The target is a TPR repeat protein from Pasteurellaceae.

Target sequence: MKILNRLLMTTFLVIISSTSVYANSPEKQFEQGLAAYNKQDYAKAFELWKPLAEKGYANIQYNLALMYEEGKGVKQDYIEAVKWYEKSAELGDAQSQFSLAIMYYKGLGVKQNYHQSVKWLRKAAEQGHSDAQFNLGVAYYKGHGVRQDDMQAKEYFGQACDNGEQLGCDYYRLLNSGRQ

Starting minibinder: MSKLEKFAEKLLEKLAKKALKLLEKEKPKSEEELREILRDFFLANFPDFMAALYNFAKAVGEPPPGSSSNPFQYKEFEKHFEEFMKLIEEALK

Backbone model:
């Protein structure tokens, strides 16, 4: 009876030790990084997230890219931000596709290129990303990376407006008013 | 004042001159109509204004103005529209 109880306690301790493997799972480590980030412990968030981003988690690659762009937990570095946005965008992450498009539009960490910006804006806009829909509207309104077209601009501004982007509503009304 | 701020001021001065010509043509009948015309004018020119600021910041090695994630946020519009309206008010004094 006492020997069996020690075996059961030993087996229970082995099970408890295996929960430390779960505590280091990618999902748990992501959540720990998010908790650190929300407490503004950016260095800790970066340390926890970097190995997960290297494993190919697109949402975490986006978070890492944003941290490099803003200089949170690491020294600001637009070139590194673009590299991580590219990895995440290629995996279909709409936030990264939008951010990469803006990096090309501004020429931050890459050579400015309106055509590349529009390419990535379309991918994000197709996924319903409202800021991408708005910026694609601007691209058509000004002829940046596409031939200028007020009807296409108005359509994208309307989509952005329907998704809560106030400037989309404002440009939609402007183009309807005929005021120039 | 930084090089970027001086450049922004020059751009807003050019826009204000164009807007004053527009007001001569439109002949607004009230302060409300004047503000609406000026807001629509600034809205129409806002994408080019922001693009010029970002290109200039890159050329002179200064940080770009506003948010890095979306250059056309309503916060950036309001900031520059207030500066534009100050120049208009000075010109109409």
């Amino acid at each position: 009876m006492k020997i069996l109880n020690r075996l059961l306690m030993t087996t229970f301790l082995v099970i408890i030790s295996s929960t430390s493997v779960y505590a280091n799972s990618p999902e748990k480590q992501f959540e720990q990084g998010l908790a650190a980030y929300n407490k503004q412990d950016y260095a800790k968030a970066f340390e926890l997230w970097k190995p997960l981003a290297e494993k190919g988690y697109a949402n975490i690659q986006y978070n890492l890219a944003l941290m490099y762009e803003e200089g949170k937990g690491v020294k600001q570095d637009y070139i590194e931000a673009v590299k991580w946005y590219e990895k995440s965008a290629e995996l279909g992450d709409a936030q990264s596709q939008f951010s990469l498009a803006i990096m090309y539009y501004k020429g931050l960490g890459v050579k400015q290129n309106y055509h590349q910006s529009v390419k990535w804006l379309r991918k994000a806009a197709e996924q319903g990303h409202s800021d991408a829909q708005f910026n694609l509207g601007v691209a058509y309104y000004k002829g940046h990376g596409v031939r200028q077209d007020d009807m296409q601009a108005k359509e994208y501004f309307g989509q952005a407006c329907d998704n809560g982007e106030q400037l989309g509503c404002d440009y939609y009304r402007l183009l309807n008013s005929g005021r120039q | 004042m930084s090089k970027l701020e001086k450049f922004a001021e020059k751009l807003l001065e050019k826009l204000a001159k164009k807007a004053l010509k527009l007001l001569e043509k439109e002949k607004p009948k009230s302060e409300e109509e004047l503000r609406e015309i000026l807001r629509d004018f600034f809205l129409a020119n806002f994408p080019d204004f922001m693009a010029a600021l970002y290109n200039f910041a890159k050329a002179v090695g200064e940080p770009p103005p506003g948010s890095s994630s979306n250059p056309f946020q309503y916060k950036e519009f309001e900031k520059h529209f207030e500066e534009f309206m100050k120049l208009i008010e000075e010109a109409l004094k």

All structures and outcomes here are computed predictions, not measurements.

## Step 1: Position 74

What does leucine do in place of the binder's Tyr74, which rests against target Gln166 and Leu167 from helix 3?

Result: Predicted affinity increases, and the swap is kept. Leucine touches the same residues, so a smaller nonpolar side chain may fit this patch better.

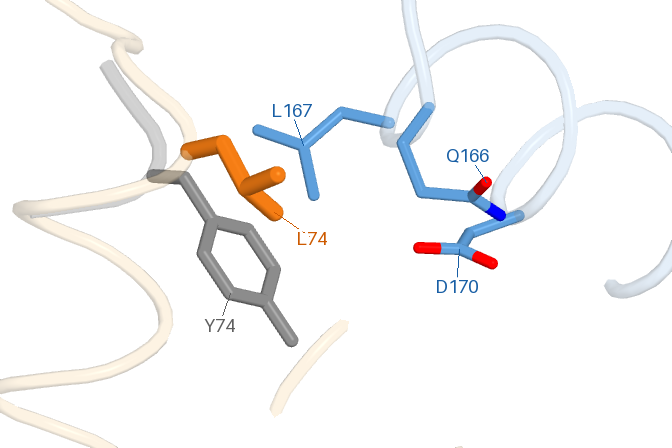
Leucine (orange) in place of Tyr74 (gray), with target Gln166, Leu167 and Asp170 (blue). In every panel, a dashed line is a polar contact in that particular model; the description keeps to bonds found in a majority of the models.

## Step 2: Position 71

What about isoleucine in place of Pro71, a loop residue touching target Ile102?

Result: The swap is predicted to be neutral and is dropped. Isoleucine makes no lasting target contact, but binder Pro64 now meets target Leu108, perhaps compensating.

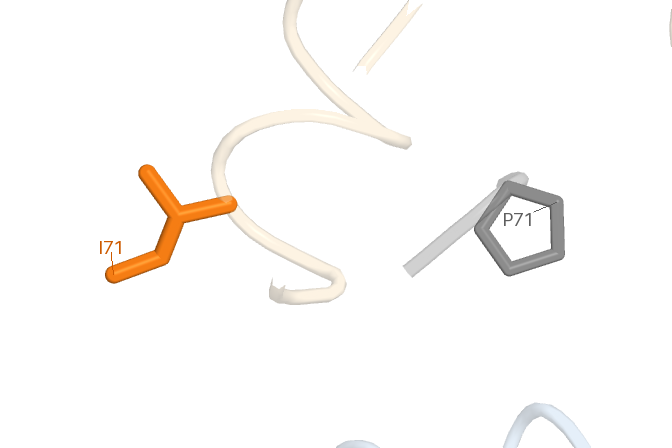
Isoleucine in place of Pro71.

## Step 3: Along helix 2

Binder Asp40 and Asp48 form salt bridges with target Arg179 and Lys142 respectively, Tyr54 touches target Lys106, and Ala51 has no regular partner. What follows from glutamine in place of Asp40, glutamate in place of both Asp48 and Tyr54, and isoleucine in place of Ala51?

Result: Predicted affinity decreases sharply, and no reliable complex emerges. Disrupted salt bridges could contribute, but no swap is tested alone.

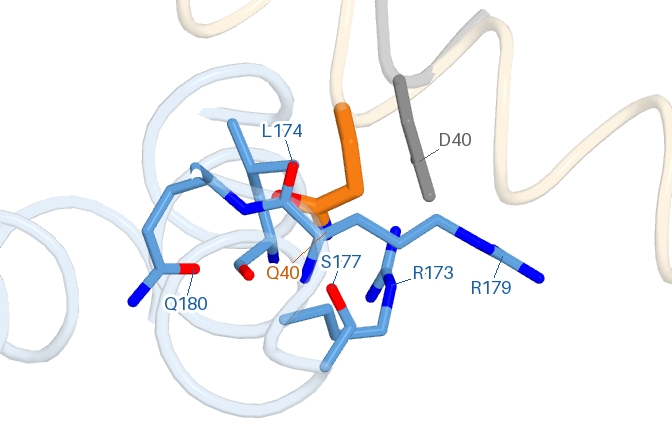
Glutamine in place of Asp40, near target Arg173, Leu174 and Arg179.

## Step 4: Helices 2 and 3

Binder Asp40 pairs with target Arg179, while Leu74, Phe77 and, faintly, Phe46 touch target Leu167. What happens with alanine in place of Asp40, isoleucine in place of Phe46, glutamate in place of Leu74 and leucine in place of Phe77?

Result: The set is predicted to be strongly deleterious, leaving the binder's placement uncertain. Losing a salt bridge and putting charge beside a leucine may both hurt.

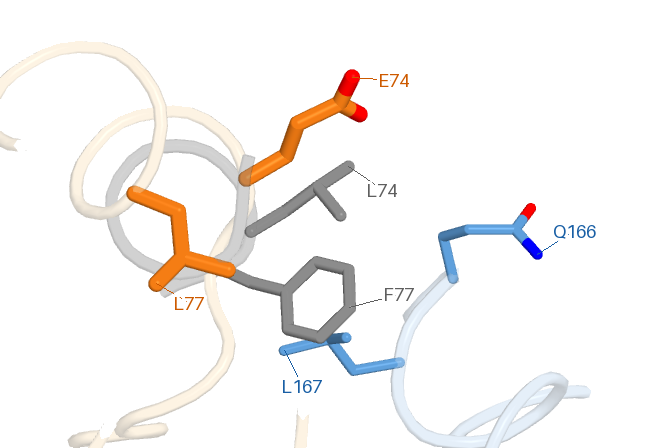
Glutamate in place of Leu74 and leucine in place of Phe77, near target Gln166 and Leu167.

## Step 5: Helices and loop

Binder Ile37 grazes target Arg179, Asp40's partner; Phe72 lies against target Phe134 and Val138, and Phe77 against target Leu167. What about leucine in place of Ile37, glycine in place of Asp40, tyrosine in place of Phe72 and valine in place of Phe77?

Result: Predicted affinity decreases steeply. With no dependable structure, the cause is unresolved.

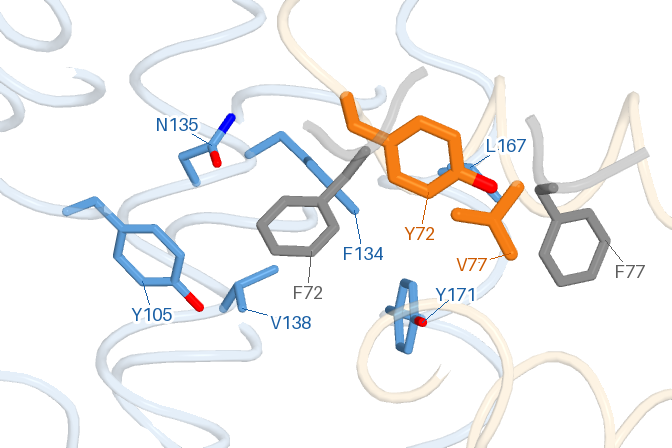
Tyrosine in place of Phe72 and valine in place of Phe77, near target Phe134, Val138 and Leu167.

## Step 6: Position 77

How does valine in place of Phe77, against target Leu167, fare alone?

Result: It is predicted to be strongly deleterious, with no clear binding arrangement. Valine is probably too short to replace the ring.

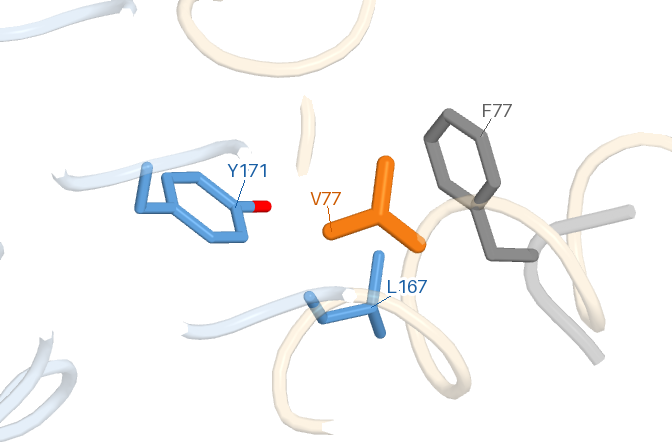
Valine in place of Phe77, near target Leu167 and Tyr171.

## Step 7: Position 34

What does methionine do in place of Leu34, a helix 2 residue without consistent target contact?

Result: The swap is predicted to be beneficial and joins Leu74 in the best design so far. Methionine also lacks a target partner, so contacts do not explain the gain.

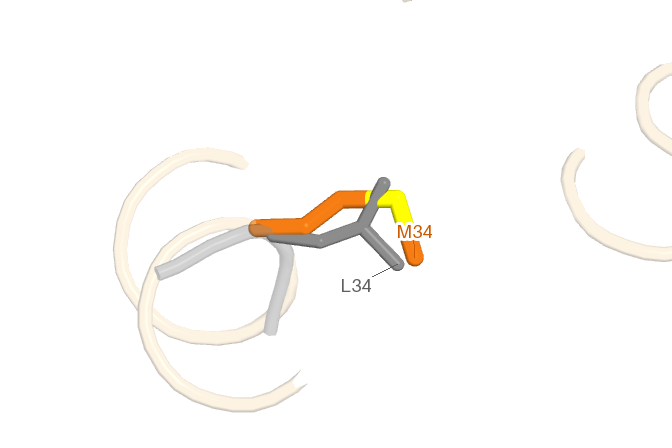
Methionine in place of Leu34.

## Step 8: Position 77 again

With Met34 present, what does valine do in place of Phe77, which touches target Leu167?

Result: Predicted affinity decreases. Valine still reaches Leu167, but presumably covers it less fully.

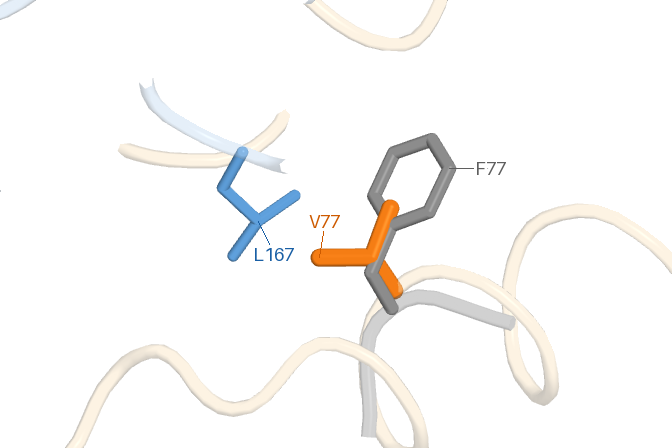
Valine in place of Phe77, beside target Leu167.

## Step 9: Position 70

In the binder's loop, Asn70 touches target Phe98 and hydrogen-bonds to target Asn135. What about leucine in its place?

Result: A large decrease in predicted affinity follows. Leucine touches target Phe98 and Asp131, but the hydrogen bond disappears and binder Pro71 loses target Lys106. This site seems to need a polar group.

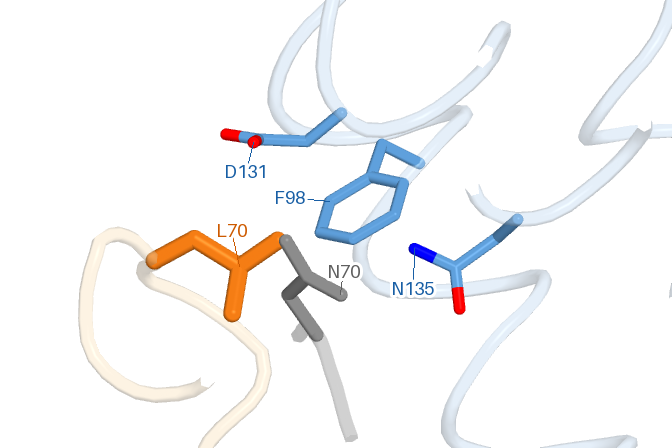
Leucine in place of Asn70, near target Phe98, Asp131 and Asn135.

## Step 10: Position 47

What happens with threonine in place of helix 2's Pro47, nestled among target Val138, Tyr141, Lys142 and Tyr171?

Result: This is predicted to be highly deleterious, and the binder cannot be placed reliably. Proline's compact ring may suit this largely nonpolar pocket or set the helix's shape.

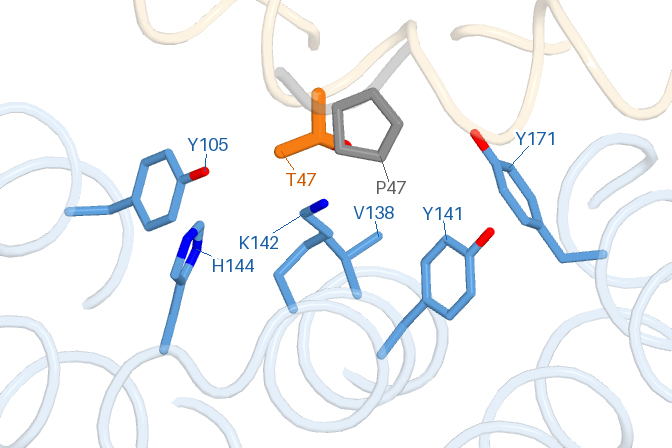
Threonine in place of Pro47, near target Val138, Tyr141, Lys142 and Tyr171.

## Step 11: Across the interface

Binder Asp40, Asp48, Tyr54 and Leu74 meet target Arg179, Lys142, Lys106 and Leu167 respectively. What comes of glutamine in place of both aspartates, valine in place of Tyr54 and asparagine in place of Leu74?

Result: Predicted affinity decreases greatly, with no trustworthy complex. Lost charge pairing and poorer nonpolar packing are both plausible causes.

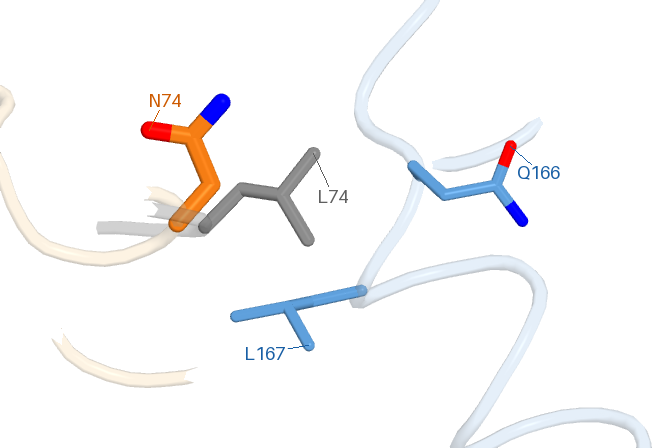
Asparagine in place of Leu74, near target Gln166 and Leu167.

## Step 12: Position 67

What does valine do in place of loop residue Ser67, whose backbone hydrogen-bonds to target Lys106?

Result: The swap is predicted to be deleterious. That bond survives, so the contacts offer no explanation.

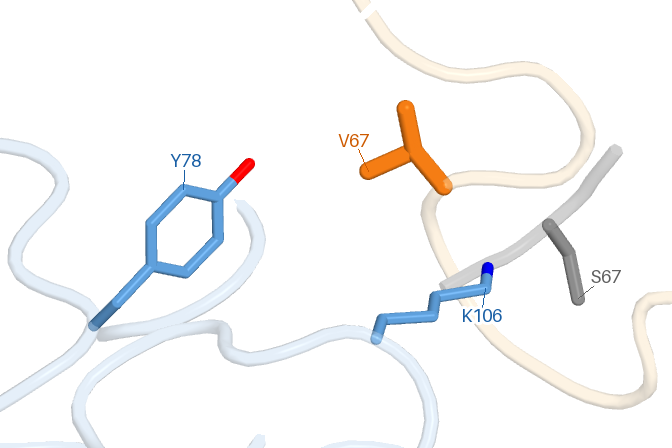
Valine in place of Ser67, near target Tyr78 and Lys106.

## Step 13: Helix 2 and loop

Binder Asp40 pairs with target Arg179, which Ile37 grazes; Ser68 hydrogen-bonds to target Glu69, and Pro65 has no regular partner. What about arginine in place of Asp40, with tyrosine in place of Ile37, Pro65 and Ser68?

Result: Predicted affinity decreases sharply, and the binding geometry is uncertain. Repulsion between arginines or a crowded loop could be responsible.

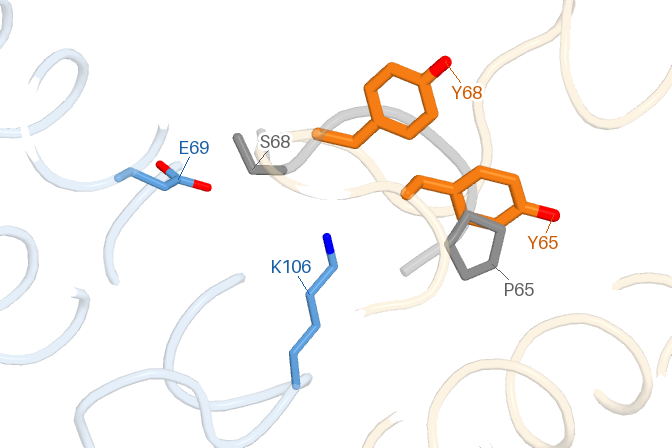
Tyrosine in place of Ser68 and Pro65, near target Glu69 and Lys106.

## Step 14: Loop into helix 3

Binder Asn70 hydrogen-bonds to target Asn135, Pro71 touches target Ile102 and Lys106, and Leu74 and, marginally, Gln73 meet target Leu167. What follows from aspartate in place of Asn70, valine in place of Pro71, proline in place of Gln73 and tyrosine in place of Leu74?

Result: Together they are predicted to be deleterious. Val71 touches target Ile102, Tyr105 and Asn135, but Asp70 loses the hydrogen bond and sits near the target's likewise negative Asp131. Undoing step 1 may also cost something.

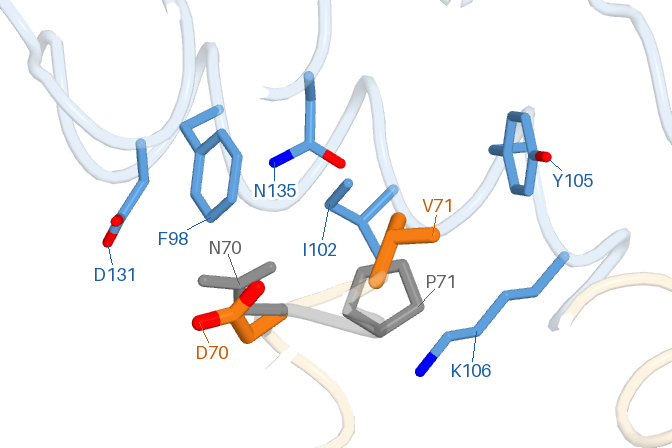
Valine in place of Pro71 and aspartate in place of Asn70, near target Ile102, Asp131 and Asn135.

## Step 15: Charges and rings

Binder Glu36 skims target Arg179, Arg39 pairs with target Asp170, Tyr54 meets target Lys106, and Phe77 touches target Leu167. What about valine in place of both Glu36 and Tyr54, lysine in place of Arg39 and glutamine in place of Phe77?

Result: The combination is predicted to be strongly deleterious and yields no convincing complex. Steps 6 and 8 suggest that losing Phe77 contributes.

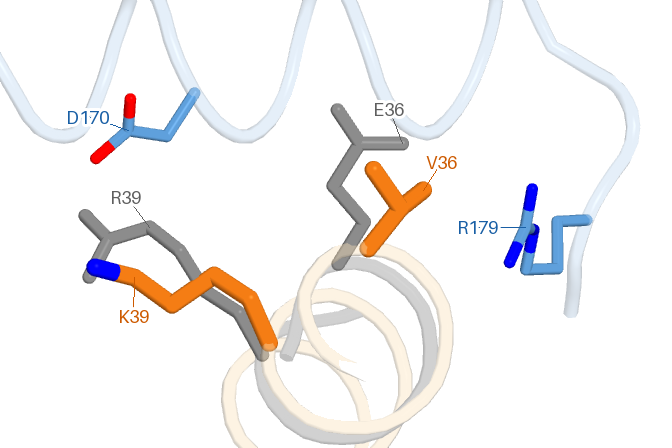
Lysine in place of Arg39 and valine in place of Glu36, near target Asp170 and Arg179.

## Step 16: Helices 1 and 2

Binder Lys18 and Ala19 lack target partners, Tyr54 touches target Lys106 and hydrogen-bonds to its backbone, and Lys58 brushes target Lys106 and Gly107. What happens with glutamate in place of Lys18, glycine in place of Ala19, isoleucine in place of Tyr54 and leucine in place of Lys58?

Result: Predicted affinity increases, and all four are kept. Ile54 lies against target Tyr105 and Lys106, Leu58 meets target Gln112, and binder Ala44 gains a backbone hydrogen bond to target Lys142. Better nonpolar packing may help, though no single swap can be credited.

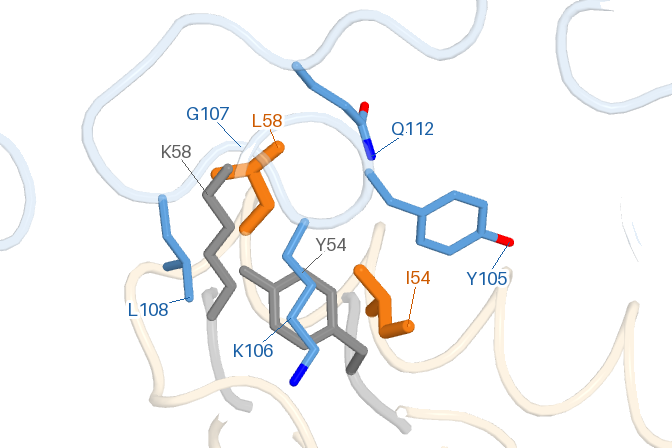
Isoleucine in place of Tyr54 and leucine in place of Lys58, near target Tyr105, Lys106 and Gln112.

## Step 17: Position 69

What does histidine do in place of loop residue Ser69, which just reaches target Phe98 and Ile102?

Result: Predicted affinity is essentially unchanged, so serine stays. Histidine hydrogen-bonds to target Ser99, and its backbone to target Lys106; these bonds may only repay the cost of shedding water.

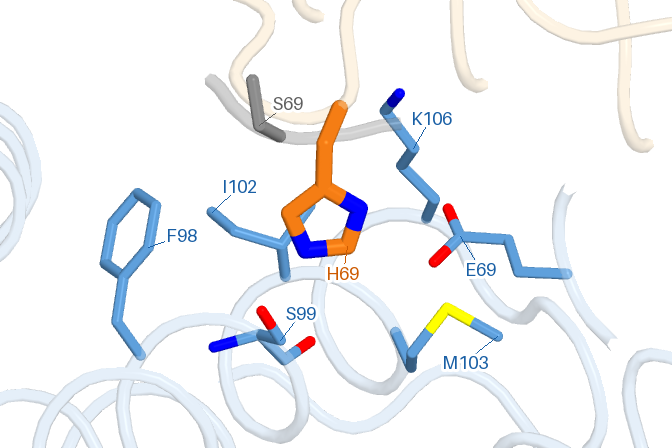
Histidine in place of Ser69, near target Phe98, Ser99, Ile102 and Lys106.

## What this target wants

The best design overall comes from step 16, with predicted affinity far above the start. It carries Glu18, Gly19, Met34, Ile54, Leu58 and Leu74.

Final sequence: MSKLEKFAEKLLEKLAKEGLKLLEKEKPKSEEEMREILRDFFLANFPDFMAALINFALAVGEPPPGSSSNPFQLKEFEKHFEEFMKLIEEALK

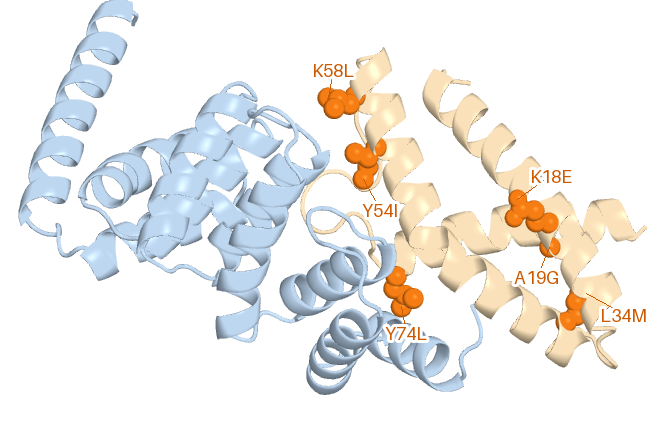
The final complex, with the target pale blue, the binder pale orange and changed side chains as orange spheres.

On binder helix 2, the predictions favor Pro47 in the pocket around target Tyr141 and Tyr171 and, as part of a group of swaps, nonpolar Ile54 and Leu58. Binder Arg39, Asp40 and Asp48 end up in salt bridges with target Asp170, Arg173 and Lys142 respectively; these charges seem worth keeping, though none is tested alone.

In the binder's loop, they favor small Ser67 and neutral, hydrogen-bonding Asn70, while aromatic Phe72 remains against target Tyr105, Phe134 and Val138. On helix 3, they favor Leu74 and a full ring at Phe77 over target Leu167.

They disfavor threonine at binder position 47, valine at 67 or 77, and leucine at 70, and they do not always reward extra hydrogen bonds.